# Substitutions in a nanobody modelled against Mbur_0968

The starting design is a 119-residue nanobody (VHH) modelled on UPF0212 protein Mbur_0968 from *Methanococcoides burtonii*. All structures and changes in binding come from computation, not measurement.

Target sequence: MTNYHVTLEAAWLVRDVETADDAIGVAISEAGKRLNPKKLDFVEVDVGTTYCPACSEPFGSVFIAANTALVGLVLEMKVFDAESDEHASRIAKSVIGKALTDVPLNVVDVEEFD

Starting design: EVQLVESGGGVVQPGGSLRLSCAASGFLFSAYAMSWVRQAPGKGPEWVSRISGRKGNTYYADSVKGRFTISRDNSKNTLYLQMNSLRPEDTALYYCARWFTRSRWEPSSSQGTLVTVSS

The predicted pose of the binder on its target:
């Protein structure tokens, strides 16, 4: 049994914004508001990257078109006493996914810690 | 334009202390996790420490744990690294970066700040 830091990327849609900084602020605030009532305030939320939909190459943190933005967020949590990195990934994705329904999530990093 | 400017490096004896600063501009600093990375002569880059953007949670490489302290002042758009109990193996070029994952941080656009620990 080992402890893990699990990092997920989330693709966050924000409407009615004109600038990247506004989109980022809204995305982080909305994510926090959805995590806090579920007692998931231990989940860390920071800006991540988005990927080009056509080529899957990194695009930057925000893509804006027609007052709609797609913001990449990084979500990280600790998982204690997991059987494996795969087990830790499933736990983290389940815990965060229940709070962030309809938000695309991908596990992008799993690291042991003591 | 994103800019990161490091300062505070210098020459110090083993057991000494230094405080590094990283002045940030051109982006919403408080929204990003930040890291310090170092590169010793003849070696690849080594992640040293990171700090989350809003909560300020800190993380350290095992080689510096207990000796280095990362901090940030979001009102001044500045990242810090307090380095205590310095050892010769801490000699490196230090730079700050926006952190995204353990394997991905933004390439430095600055020259960094040199720390030399020698007798």
């Amino acid at each position: 049994m080992t402890n893990y830091h699990v990092t997920l990327e989330a693709a966050w849609l924000v409407r009615d914004v004109e600038t990247a900084d506004d989109a980022i602020g809204v995305a982080i605030s909305e994510a926090g508001k959805r995590l806090n009532p579920k007692k998931l305030d231990f989940v860390e939320v920071d800006v991540g990257t988005t990927y080009c939909p056509a080529c899957s190459e990194p695009f930057g943190s925000v893509f804006i078109a027609a007052n709609t933005a797609l913001v990449g967020l990084v979500l990280e949590m600790k998982v204690f006493d997991a059987e494996s990195d795969e087990h830790a990934s499933r736990i983290a994705k389940s815990v965060i996914g229940k709070a962030l329904t309809d938000v695309p999530l991908n596990v992008v990093d799993v690291e042991e810690f003591d | 334009e994103v800019q990161l400017v490091e300062s505070g490096g210098g020459v110090v004896q083993p057991g000494g202390s230094l405080r590094l600063s990283c002045a940030a501009s051109g982006f919403l600093f408080s929204a990003y996790a930040m890291s310090w990375v170092r590169q010793a002569p003849g070696k690849g880059p080594e992640w040293v420490s990171r700090i989350s953007g809003r909560k300020g949670n800190t993380y350290y490489a095992d080689s510096v744990k207990g000796r280095f302290t990362i901090s940030r002042d979001n009102s001044k758009n500045t990242l810090y690294l307090q380095m205590n109990s310095l050892r010769p193996e801490d000699t490196a070029l230090y730079y700050c970066a926006r952190w995204f994952t353990r394997s991905r941080w933004e390439p430095s656009s600055s020259q960094g700040t040199l720390v030399t620990v020698s007798s």

Residues are numbered sequentially along each chain, not by an antibody scheme. The binder lies against the target strand running from Glu44 to Val47. Its Ala31 and Gly53 backbones hydrogen-bond to target Val47 and Asp46, respectively, and its Asn57 and Tyr59 to target Glu44. Binder Leu28 and Arg54 rest on a target helix at Ile24 and Ile28. Salt bridges join binder Arg50 to target Glu76, binder Arg102 to target Asp109 and Glu111, and binder Arg104 to target Glu9.

Each mutant is made from the running best, initially this design, and compared with it.

## p.Leu28Glu

The substitution p.Leu28Glu is predicted to diminish binding and is dropped. Leucine lies against target Ile24, whereas glutamate finds no lasting partner, and the salt bridges to target Asp109 and Glu9 disappear. A carboxylate probably suits this nonpolar patch of helix poorly.

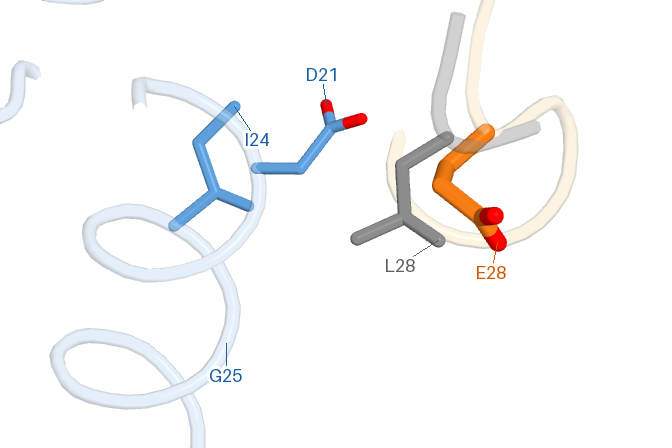
The p.Leu28Glu site, with the old side chain in gray, the new in orange, and target Asp21, Ile24 and Gly25 in blue. Dashes in these pictures mark polar contacts in a single prediction; the description keeps to bonds found in a majority of the models.

## p.Tyr32Phe + p.Ser52Asn + p.Arg102Pro

Together, p.Tyr32Phe + p.Ser52Asn + p.Arg102Pro give a predicted gain, and this mutant becomes the running best. Binder Phe32 keeps target Val47 and adds Ile24. Where serine only grazes target Glu44 and Asp46, the longer Asn52 packs against both and hydrogen-bonds to target Glu76. Binder Pro102 trades arginine's salt bridges for packing against target Thr7 and Asp109, while binder Trp99 settles onto target Val74 and Glu76. Closer packing may outweigh the lost charge pairs, but this comparison cannot credit any one substitution.

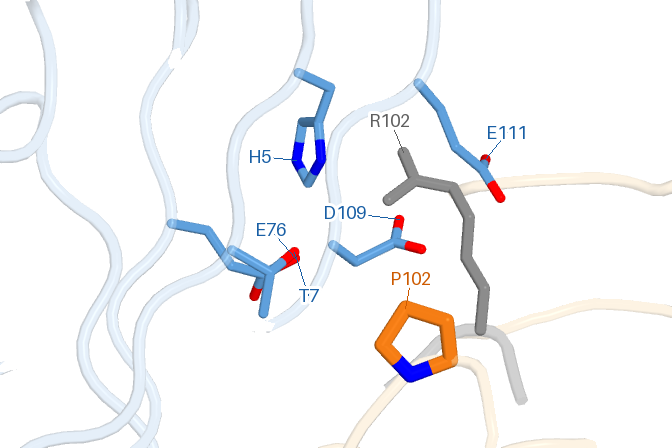
The p.Arg102Pro site with target Thr7, Asp109 and Glu111.

## p.Pro102Thr

With p.Pro102Thr the design ranks worse, so proline stays. Threonine hydrogen-bonds to target Asp109 but gives up the packing there and on target Thr7, and binder Trp99 leaves target Glu76. Proline's ring restricts the backbone and may hold this loop in a useful shape.

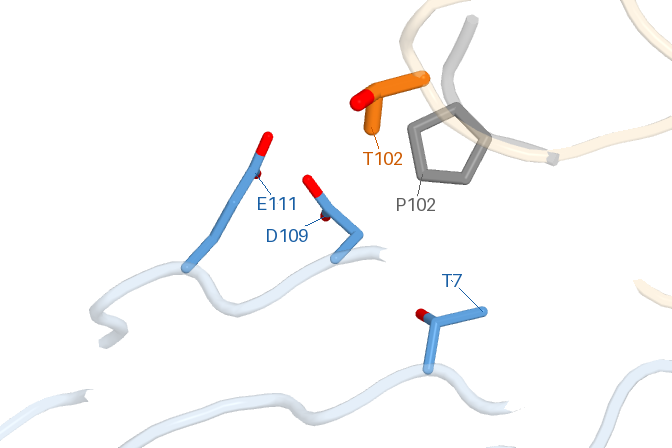
Target Thr7, Asp109 and Glu111 around p.Pro102Thr.

## p.Phe100Tyr

The modelled interaction gets weaker with p.Phe100Tyr, which is set aside. Tyrosine retains phenylalanine's contacts with target Gly48 and Thr49 and adds Val47, although binder Leu28 loses target Ile24. The local contacts do not explain the loss.

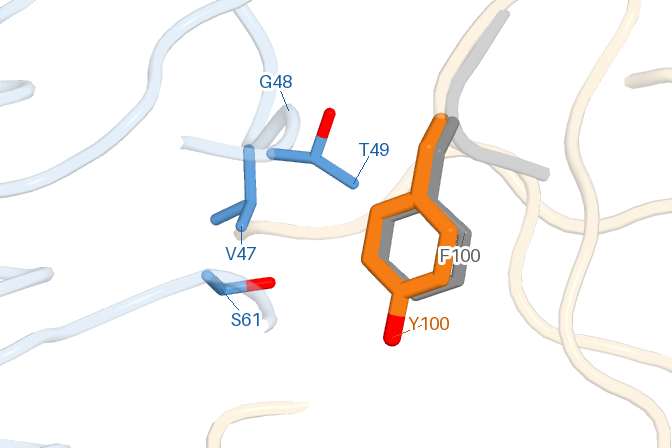
The p.Phe100Tyr site with target Val47, Gly48, Thr49 and Ser61.

## p.Gly53Leu

A large predicted loss follows p.Gly53Leu, and glycine is kept. The glycine backbone hydrogen-bonds to target Asp46, but the mutant cannot be placed reliably on the target. So close an approach to the strand probably leaves no room for leucine.

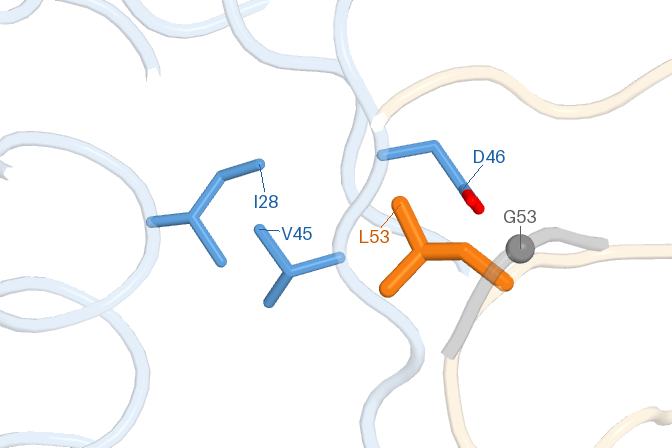
The p.Gly53Leu site beside target Ile28, Val45 and Asp46.

## p.Ala31Ile + p.Asn52His + p.Lys55Tyr

The mutant p.Ala31Ile + p.Asn52His + p.Lys55Tyr ranks far worse and is discarded. In the running best, Ala31 pairs with the backbone of target Val47, Asn52 bonds to target Glu76, and Lys55 bonds to target Asp41 and Glu44. No dependable arrangement emerges for the mutant. Bulkier side chains may crowd the strand, though their effects cannot be separated.

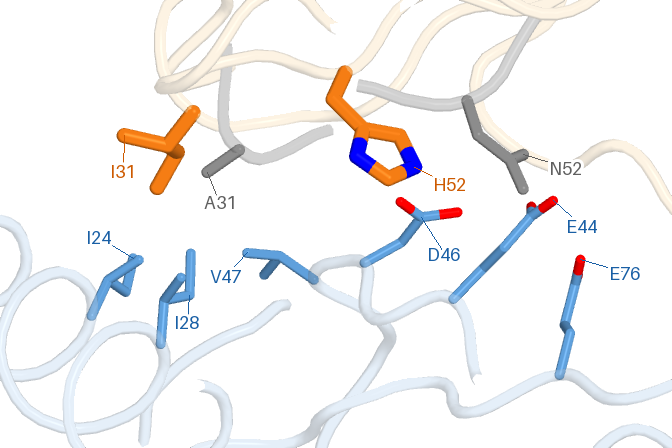
The p.Ala31Ile and p.Asn52His sites with target Glu44, Asp46, Val47 and Glu76.

## p.Leu28Ile + p.Arg54Ile + p.Pro102Arg

Combining p.Leu28Ile + p.Arg54Ile + p.Pro102Arg is predicted to diminish binding, leaving the running best unchanged. Binder Ile28 touches target Asp21 as well as Ile24. Binder Ile54 stays on target Ile28 and adds a backbone hydrogen bond to target Asp46. Binder Arg102 regains its salt bridges but lacks proline's contact with target Thr7, and binder Trp99 loses target Val74. One unfavorable substitution could mask a favorable one in such a group.

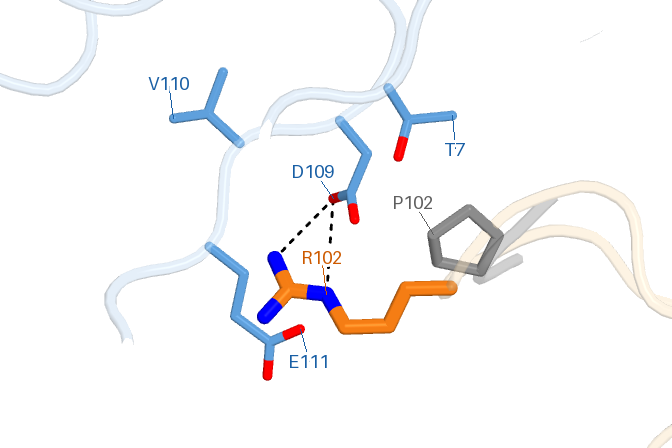
Target Thr7, Asp109, Val110 and Glu111 around p.Pro102Arg.

## p.Tyr59Glu + p.Phe100Asp + p.Pro102Tyr

With p.Tyr59Glu + p.Phe100Asp + p.Pro102Tyr, the nanobody is predicted to bind far worse, and none is retained. The original residues contact target His5, Gly48 and Thr49, and Thr7 and Asp109, respectively; the mutant's placement is too uncertain to assign contacts. The acidic target surface may repel the new carboxylates, and losing proline may also contribute.

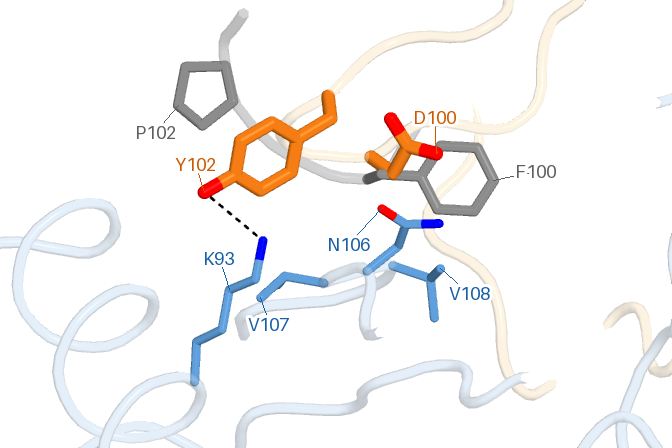
The p.Phe100Asp and p.Pro102Tyr sites near target Lys93, Asn106, Val107 and Val108, with the old binder overlaid on the new pose.

## p.Trp99Ile

The substitution p.Trp99Ile makes the modelled interaction much weaker, so tryptophan remains. Its broad ring covers target Val74 and Glu76, whereas isoleucine merely brushes target Val47. The smaller, branched side chain apparently cannot span the same surface, despite being hydrophobic.

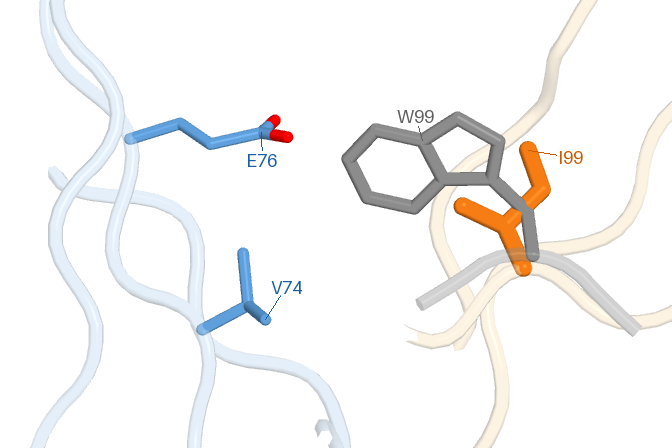
The p.Trp99Ile site with target Val74 and Glu76.

## p.Arg54Ile

Alone, p.Arg54Ile is predicted to boost binding and joins the running best. Isoleucine preserves the packing on target Ile28, and its backbone gains a hydrogen bond to target Asp46. Binder Phe32 and Thr101 also pick up target Ser61 and Val108, respectively. A compact nonpolar side chain plausibly suits the helix better than arginine. The earlier loss in the triple containing p.Arg54Ile therefore seems to arise from one or both of its companions.

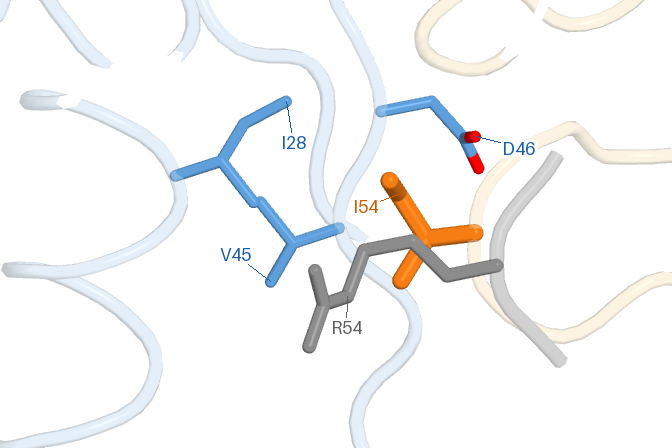
Target Ile28, Val45 and Asp46 around p.Arg54Ile.

## p.Asn57Arg

The p.Asn57Arg mutant ranks far worse and is not kept. Arginine replaces asparagine's hydrogen bond to target Glu44 with a salt bridge, but brings its positive charge near target Lys78. Binder Tyr59 also loses its bond to target Glu44. Repulsion and a disturbed hydrogen-bond network probably cost more than the salt bridge returns.

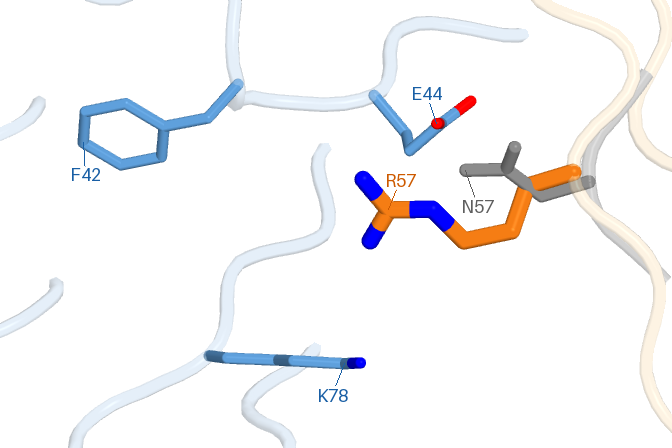
The p.Asn57Arg site with target Phe42, Glu44 and Lys78.

## p.Phe100Tyr in the Ile54 background

Repeated on the current running best, p.Phe100Tyr gives a large predicted loss and is again rejected. Phenylalanine rests on target Gly48, but tyrosine holds no stable contact. Binder Trp99 also leaves target Val74 and Glu76, and binder Phe32 leaves target Ile24. The added hydroxyl may shift the loop, with a cost that depends on the surrounding sequence.

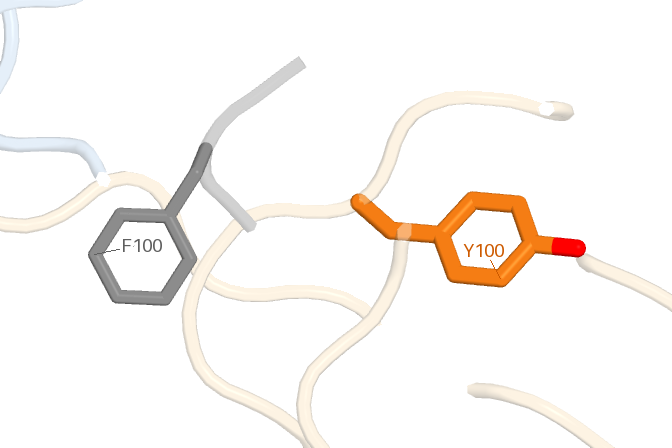
The p.Phe100Tyr site, with the old binder overlaid on the new pose and no target residue near enough to draw.

## p.Phe32Tyr + p.Asn52Ser + p.Pro102Arg

Restoring three starting residues through p.Phe32Tyr + p.Asn52Ser + p.Pro102Arg weakens the modelled interaction, so the running best stands. Binder Tyr32 loses target Ser61, and Ser52 lacks asparagine's hydrogen bonds to target Glu44 and Glu76. Binder Arg102 recovers its salt bridges, but Trp99 comes off target Val74 and Glu76. This suggests that the replaced trio helps seat the tryptophan.

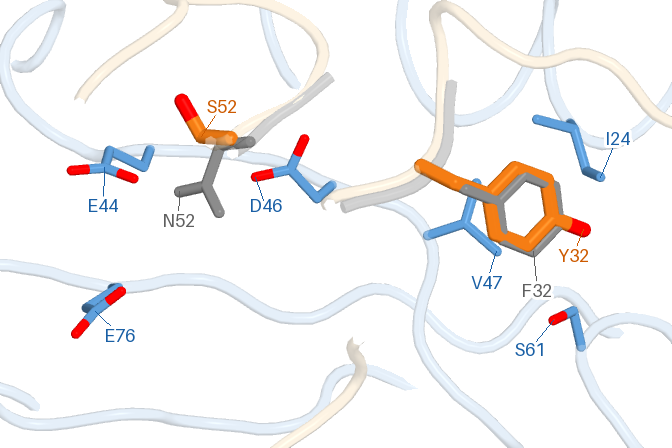
The p.Phe32Tyr and p.Asn52Ser sites with target Ile24, Glu44, Asp46, Val47, Ser61 and Glu76.

## p.Asn52Ser

By itself, p.Asn52Ser ranks far worse, and asparagine is retained. Serine only skims target Glu44 and Asp46, the hydrogen bonds to target Glu44 and Glu76 vanish, and binder Trp99 loses target Glu76. Serine appears too short to link the two glutamates. The predicted loss exceeds that of the preceding triple, so these effects do not seem simply additive.

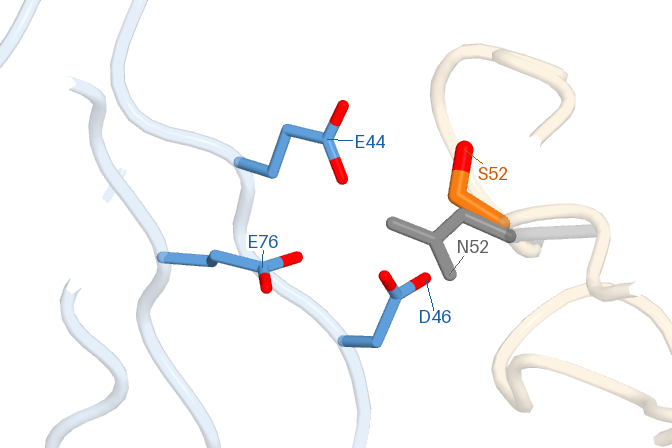
Target Glu44, Asp46 and Glu76 around p.Asn52Ser.

## p.Phe100Asn

The p.Phe100Asn mutant is predicted to bind worse and is dropped. Asparagine keeps the contact with target Gly48 and hydrogen-bonds to target Thr49, but binder Arg104 loses its own bond to that threonine. Taken with the tyrosine results, this suggests that the position prefers a wholly nonpolar ring.

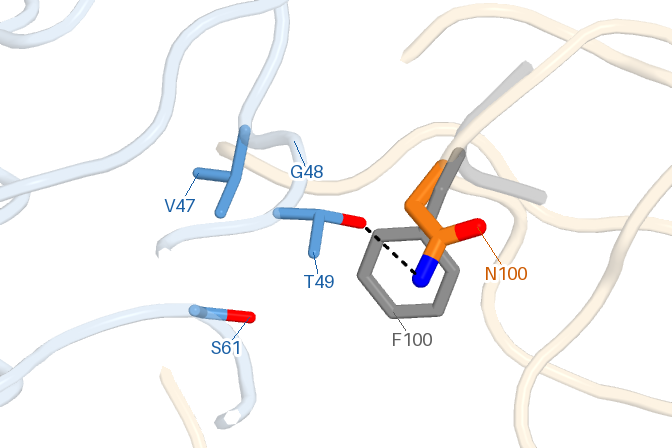
The p.Phe100Asn site with target Val47, Gly48, Thr49 and Ser61.

## p.Thr101Ser

The modelled interaction gets stronger with p.Thr101Ser, which is carried forward. Threonine packs against target Glu9 and Val108, whereas serine hardly reaches Glu9. Meanwhile, binder Arg104 gains packing and a hydrogen bond to the backbone at target Gly60, and binder Lys55 packs against target Glu44, although binder Phe32 loses target Ser61. Removing a methyl group may let neighboring residues settle more favorably.

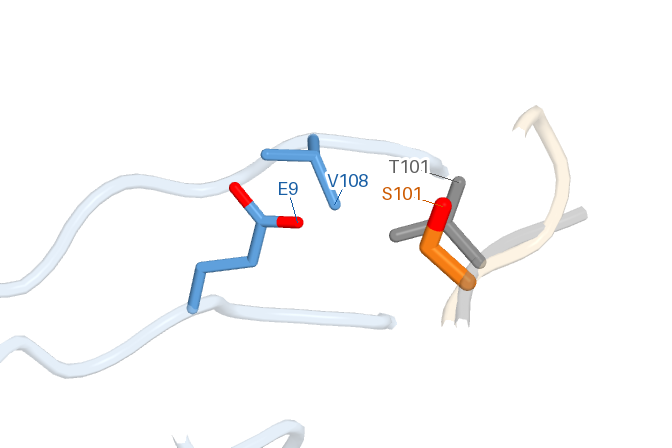
The p.Thr101Ser site with target Glu9 and Val108.

## The resulting design

The overall best carries p.Tyr32Phe + p.Ser52Asn + p.Arg54Ile + p.Thr101Ser + p.Arg102Pro. It ranks far better than the start, and its interface is predicted with confidence.

Final sequence: EVQLVESGGGVVQPGGSLRLSCAASGFLFSAFAMSWVRQAPGKGPEWVSRINGIKGNTYYADSVKGRFTISRDNSKNTLYLQMNSLRPEDTALYYCARWFSPSRWEPSSSQGTLVTVSS

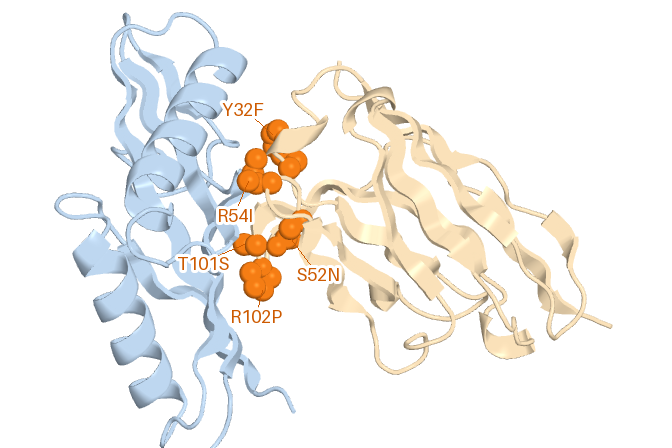
The whole final complex, with the target in pale blue, the binder in pale orange, and side chains that differ from the start as orange spheres.

## What this target wants from a binder

Along the target strand from Glu44 to Val47, the predictions favor a close backbone approach by binder Ala31 and Gly53, supported by neutral amides. Binder Asn52 links target Glu44 and Glu76, and binder Asn57 bonds to the former.

Around this polar center, they favor nonpolar packing: binder Leu28, Phe32 and Ile54 against the target helix, Trp99 over target Val74 and Glu76, and Phe100 on target Gly48. Of these, Phe32 is never tested alone. In the binder's long loop, serine is preferred to threonine at 101, and proline to threonine at 102.

The predictions disfavor glutamate at binder position 28, serine at 52, bulk at 53, arginine at 57, a smaller side chain at 99 and polar groups at 100. An added salt bridge or hydrogen bond is no assurance of a predicted gain, particularly when existing packing or bonds are lost with it.